# Side-chain replacements in a nanobody against a PemK/MazF toxin

Our target was a PemK/MazF family toxin from a type II toxin-antitoxin system.

Target sequence: MIDLRRGDVVFYGERGEFTGKLRPGVIVQRESTLADSPSITVCGITSFSMPTHAARVALSPSPENGLEEQSFAMIDKIASISRSRVRRVFGHLNPDEINAIDRALRSWLQL

Starting nanobody, numbered sequentially along the chain: EVQLVESGGGVVQPGGSLRLSCVASRITYRLIQMAWYRQTPGNQRDWLATILLDGYTEYADSVKGRFTVSRDNAKNTVYLQMNSLRPEDTALYYCRDDMAEYWGQGTLVTVSS

All structures here were computed, and the binding outcomes were predictions drawn from them, not measurements.

## Step 1: I32P

With I32P, predicted binding came out far weaker than for the starting design, our first baseline. Ile32, in the binder's CDR1 loop, had rested against the target's Phe11 and Glu68. The variant could not be placed reliably on the toxin. Proline has less reach and constrains the backbone, so it may have cost both packing and loop shape.

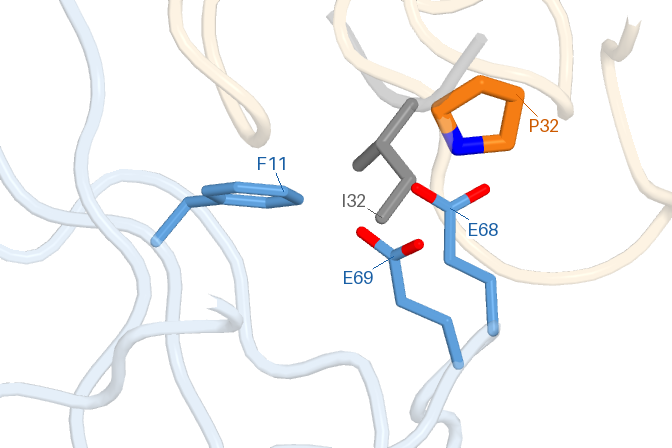
I32P, with the old side chain in gray, the new one in orange, and target residues Phe11, Glu68 and Glu69 in blue. Here and below, any dashes link polar atoms that lie close in one sampled model; the text follows the consensus of the predictions, so the two can differ.

## Step 2: Q33N and D98H

The modelled interface after Q33N and D98H was plausibly much less stable. In CDR1, Gln33 had packed against the target's Leu22 and hydrogen-bonded to its backbone, while Asp98 in CDR3 only grazed target Gly20 and Lys21. No convincing complex emerged. Asparagine may have been too short, but we could not separate the two replacements.

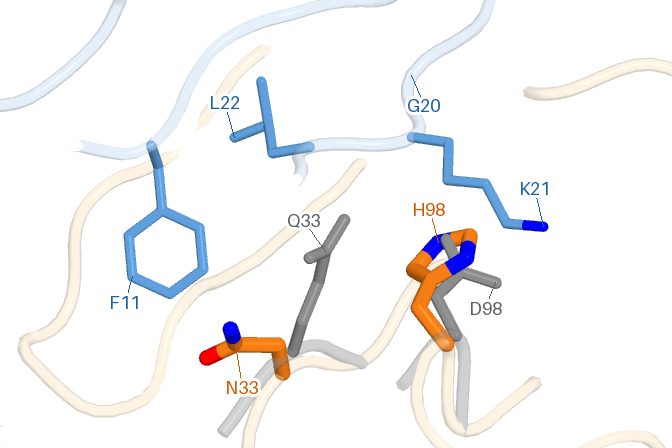
Q33N and D98H, overlaid on the earlier pose, with target Phe11, Gly20, Lys21 and Leu22.

## Step 3: D54G

In predicted binding, the D54G variant was severely impaired. Asp54 in CDR2 had formed a salt bridge with the target's Arg88 and leaned on its Phe90. Glycine has no side chain to do either job, which probably explains why the model found no dependable way to seat this binder.

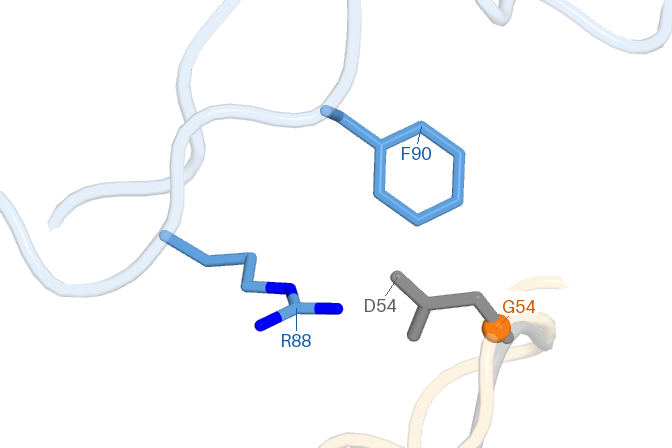
D54G, overlaid on the earlier pose, with target Arg88 and Phe90.

## Step 4: R30K and T50I

When the binder took on R30K and T50I, the predicted result was a loss of binding. Arg30 in CDR1 had lain against the target's Glu68 in a salt bridge, and Thr50 in CDR2 had hydrogen-bonded to the backbone of target Gly20. The variant's placement was uncertain. Lysine keeps the charge but changes its geometry, and isoleucine lacks a hydroxyl, so either could have contributed.

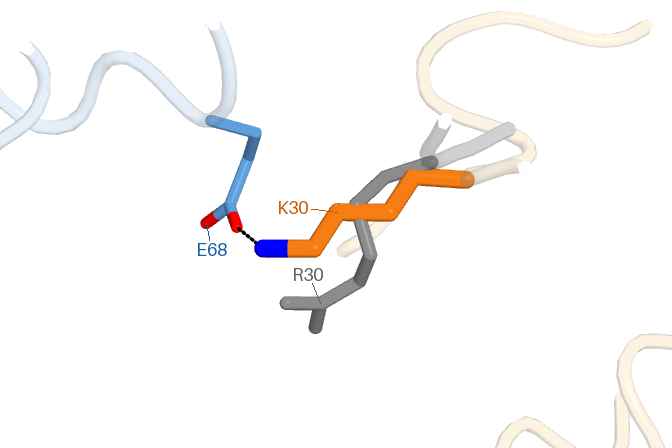
R30K beside the target's Glu68.

## Step 5: Y56L

In the Y56L variant, the computed interaction with the target was greatly weakened. Tyr56 in CDR2 had packed along the target's Arg88 and hydrogen-bonded to the backbone of its Arg87. Leucine offers neither a flat ring nor a hydroxyl, a plausible reason that no well-defined complex appeared.

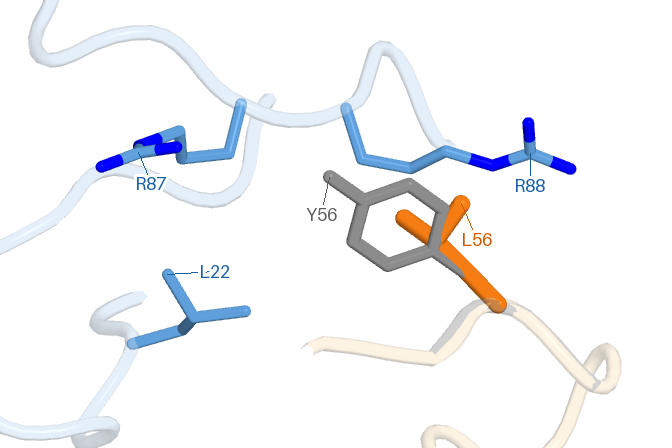
Y56L, superimposed on the earlier pose, with target Leu22, Arg87 and Arg88.

## Step 6: R96N

With R96N, predicted binding came out far weaker than for the baseline. Arg96 in CDR3 had sat near the target's Lys21, positive beside positive, so you might have expected a neutral residue to help. Yet the variant had no reliable position on the toxin. The contacts did not explain this loss.

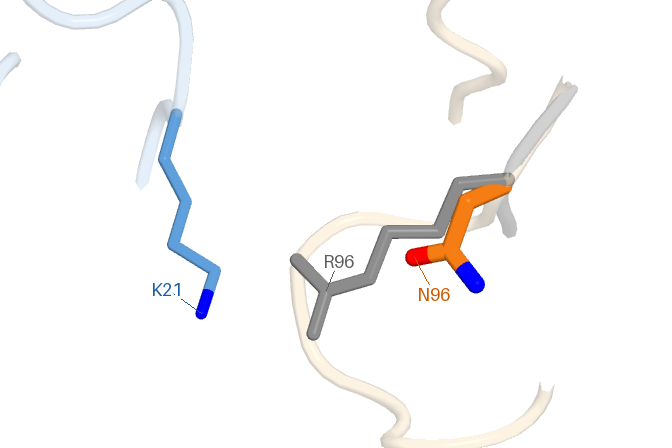
R96N, overlaid on the earlier pose, with the target's Lys21.

## Step 7: I32L and A100T

The modelled interface after I32L and A100T was plausibly more stable. Leu32 kept the packing against target Phe11 and Glu68 and also reached Phe90. In CDR3, Ala100 had made no lasting contact, whereas Thr100 brushed the target's Ser47, Phe48 and Glu69. Elsewhere, the binder's Tyr56 came to rest on target Leu22.

Leucine's branching may have suited the aromatic patch, but neither replacement was tried alone, so the credit belonged to the pair. Both went into the new baseline.

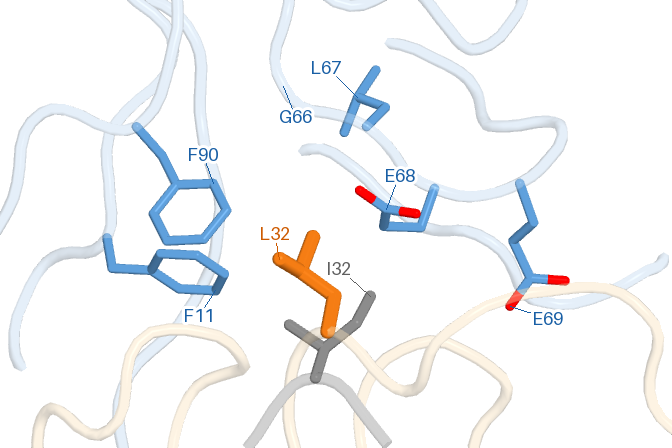
I32L among target Phe11, Gly66, Leu67, Glu68, Glu69 and Phe90.

## Step 8: D54G

Made on this new baseline, the D54G variant was heavily impaired in predicted binding. Asp54 had still been paired with the target's Arg88 and touching its Phe90, and without it the binder again could not be positioned with confidence. The gains elsewhere apparently could not make up for this side chain.

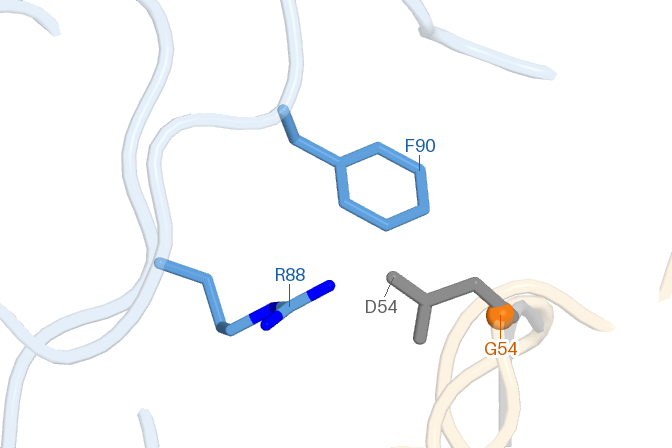
D54G, superimposed on the earlier pose, beside target Arg88 and Phe90.

## Step 9: L53H

Giving the binder L53H resulted in a large predicted loss of binding. Leu53 in CDR2 had packed against the target's Glu68, and histidine touched both Glu68 and Phe90. But the binder shifted: its Leu32 and Asp54 came off Phe90, and its Tyr56 left target Leu22. The rigid, polar ring seemed to gain its contact at the expense of its neighbours.

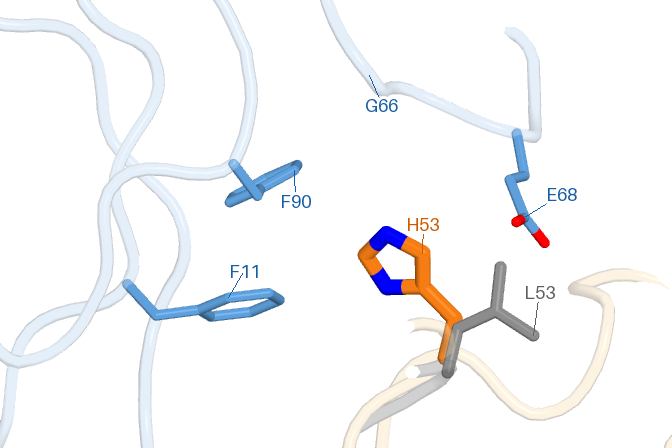
L53H with target Phe11, Gly66, Glu68 and Phe90.

## Step 10: L52V

In the L52V variant, the predicted interaction was sharply weakened. Leu52 in CDR2 had nestled among the target's Phe11, Leu22 and Arg88, and with valine no trustworthy arrangement was found. Valine is also hydrophobic, but it is shorter and branches next to the backbone, so it probably could not fill the same space.

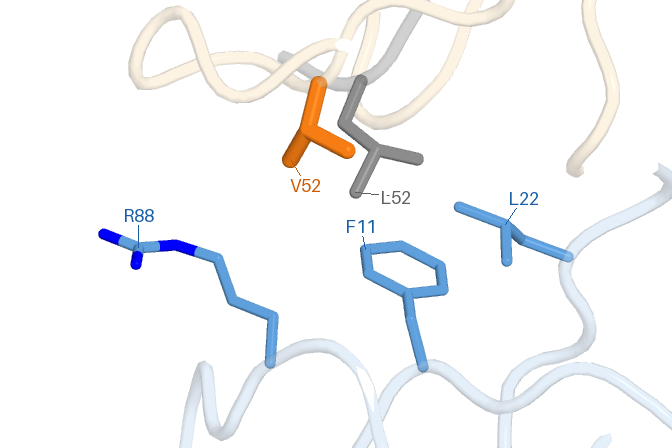
L52V with target Phe11, Leu22 and Arg88.

## Step 11: E101V

With E101V, computed binding came out much weaker than for the baseline. Glu101 in CDR3 had formed a salt bridge with target Lys21 in the starting design, but in this baseline it lay against target Phe48. The variant gave no clear binding mode. Glutamate's length or its charge may have mattered, even beside an aromatic ring.

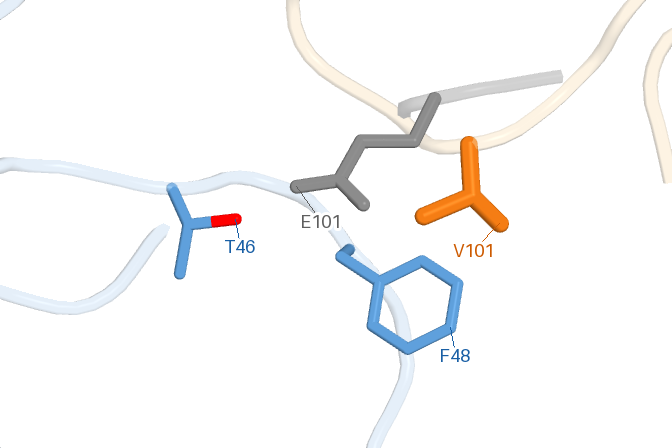
E101V, overlaid on the earlier pose, with target Thr46 and Phe48.

## Step 12: R96F

The modelled interface after R96F was plausibly far less stable. Phenylalanine removed the like-charge pairing with target Lys21, and the binder's Asp98 gained a salt bridge to that lysine, though Phe96 itself made no consistent target contact. Again the contacts left the loss unexplained. Since asparagine had also fared badly, arginine perhaps helped hold CDR3 in shape.

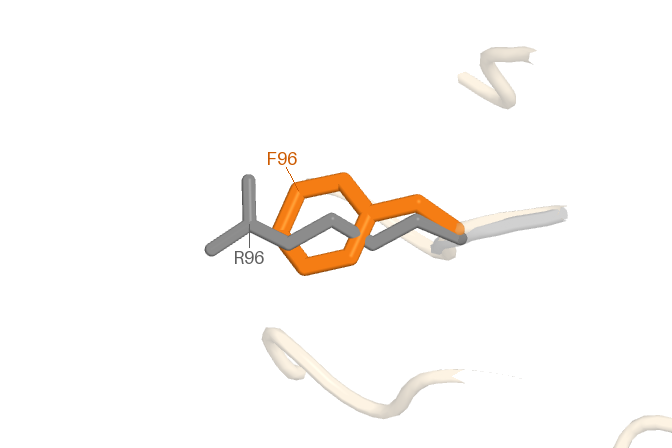
R96F, with the old binder overlaid on the new pose and no target residue near enough to draw.

## Step 13: T50S

In predicted binding, the T50S variant was improved. In the baseline, Thr50 of CDR2 only skimmed the target's Leu22, and serine did the same, so the contacts offered no explanation. Dropping a methyl group while keeping the hydroxyl may have eased crowding, which would also fit the earlier loss with the pair containing T50I. Ser50 joined the baseline.

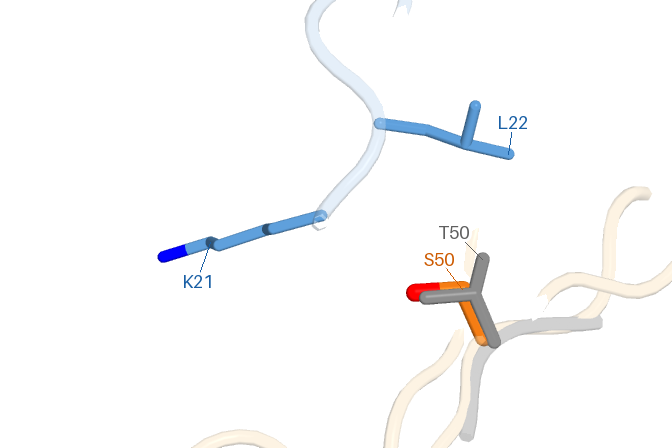
T50S beside target Lys21 and Leu22.

## Step 14: D54K and Y56V

When the binder took on D54K and Y56V, the expected result was a large loss of binding. Lysine put a positive charge where Asp54 had paired with the target's Arg88. Valine removed the ring that had spread across target Leu22, Arg87 and Arg88. The complex was poorly defined, and either change could have been responsible, since both positions had already proved sensitive alone.

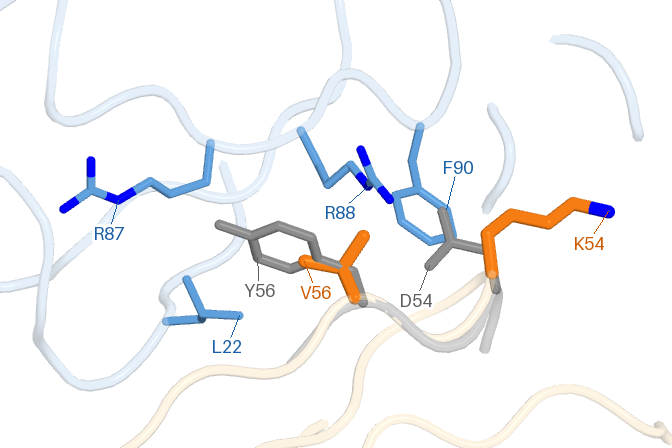
D54K and Y56V, overlaid on the earlier pose, with target Leu22, Arg87, Arg88 and Phe90.

## Step 15: Q33L

In the Q33L variant, the predicted interaction with the target was strengthened. Gln33 had touched target Phe11 and hydrogen-bonded to the backbone of Leu22. Leucine gave up that bond and packed against both residues, and the binder's Ser50 also settled onto Leu22.

Nonpolar packing was apparently worth more here than the hydrogen bond, perhaps because an amide must shed water to enter a greasy patch. Leu33 was carried into the baseline.

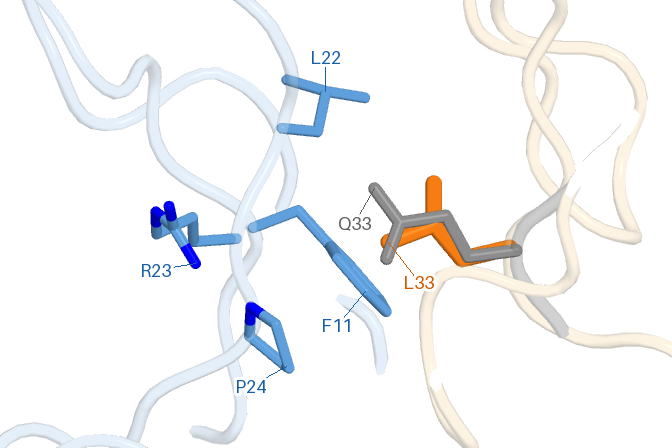
Q33L with target Phe11, Leu22, Arg23 and Pro24.

## Step 16: D98P

With D98P, predicted binding came out far weaker than for the baseline. Asp98 had made only glancing contact with target Lys21, and proline made no persistent contact. Notice what happened elsewhere: the binder's framework Tyr37 lost its hydrogen bond to Lys21, and its Leu52 and Asp54 came away from target Phe90. Proline may have bent CDR3, or the negative charge near Lys21 may have been missed.

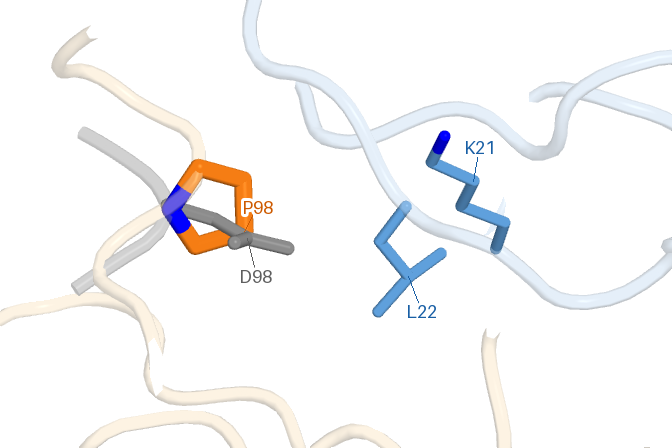
D98P with target Lys21 and Leu22.

## Step 17: D54Y and D98Y

The modelled interface after D54Y and D98Y was plausibly much less stable. Bulky neutral rings replaced the aspartate that paired with target Arg88 and the one near target Lys21, and no credible placement followed. Losing the Arg88 salt bridge would fit every result at binder position 54, although the share due to D98Y remained unknown.

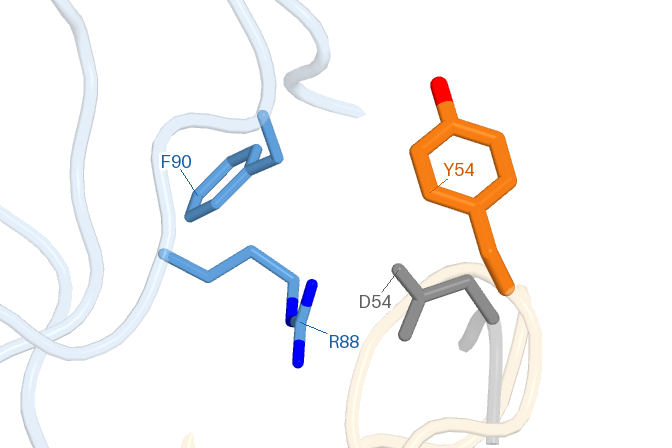
D54Y beside target Arg88 and Phe90.

## Step 18: L32I and E58T

In predicted binding, the variant with L32I and E58T was essentially unchanged. Ile32 met the same target residues as leucine: Phe11, Leu67, Glu68 and Phe90. In CDR2, Thr58 stayed against target Leu22 but traded glutamate's salt bridge with Arg87 for a hydrogen bond to the backbone of Gly20. The binder's Tyr29 gained packing on target Glu68, while its Ser50 lost packing on Leu22. These exchanges may have cancelled out, and the baseline stayed as it was.

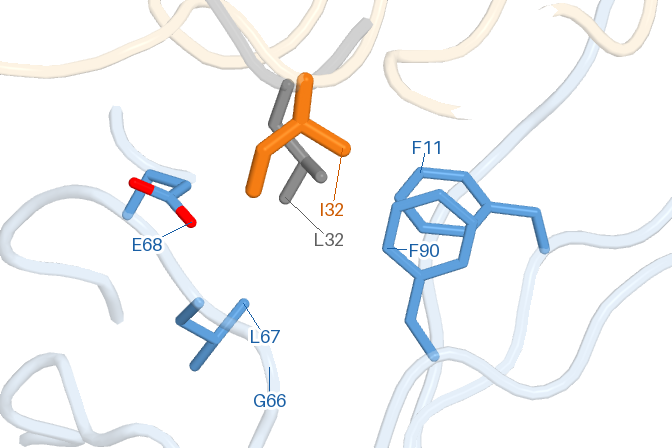
L32I among target Phe11, Gly66, Leu67, Glu68 and Phe90.

## The design with I32L, Q33L, T50S and A100T

The best design overall carried I32L, Q33L, T50S and A100T. It was predicted to bind far better than the starting nanobody, and its interface was modelled with confidence.

Final sequence: EVQLVESGGGVVQPGGSLRLSCVASRITYRLLLMAWYRQTPGNQRDWLASILLDGYTEYADSVKGRFTVSRDNAKNTVYLQMNSLRPEDTALYYCRDDMTEYWGQGTLVTVSS

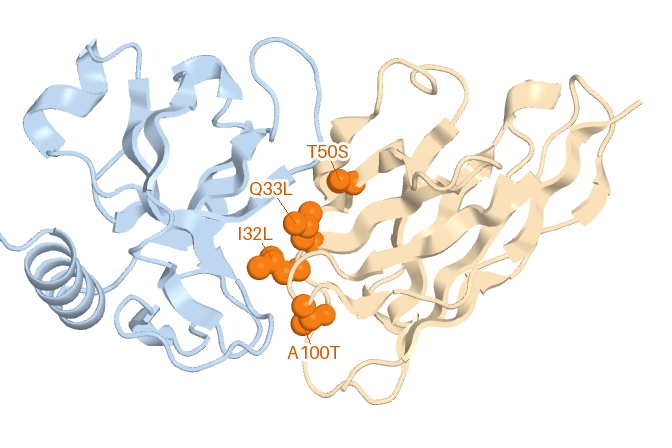
The whole final complex, with the target in pale blue, the binder in pale orange, and side chains that differ from the start as orange spheres.

So what did this target want from a binder? The predictions favored aliphatic side chains over its Phe11, Leu22 and Phe90, supplied by leucines at binder positions 32, 33, 52 and 53. Isoleucine at 32 also appeared acceptable, at least alongside E58T. At position 50, a small serine was preferred to threonine.

Around that patch, they favored keeping the binder's Asp54 opposite target Arg88, with the ring of Tyr56 alongside. Binder Arg30 paired with target Glu68, and binder Glu58 with target Arg87, though neither was changed alone and the latter looked exchangeable. In CDR3, Met99 hydrogen-bonded backbone to backbone with target Ser47 and Phe48, while Thr100 and Glu101 packed against that same stretch.

The predictions argued against proline at binder positions 32 or 98, valine at 52 or 101, histidine at 53, leucine at 56, and giving up Asp54. They also favored leaving the binder's Arg96 in place, however unpromising it looked beside the target's Lys21.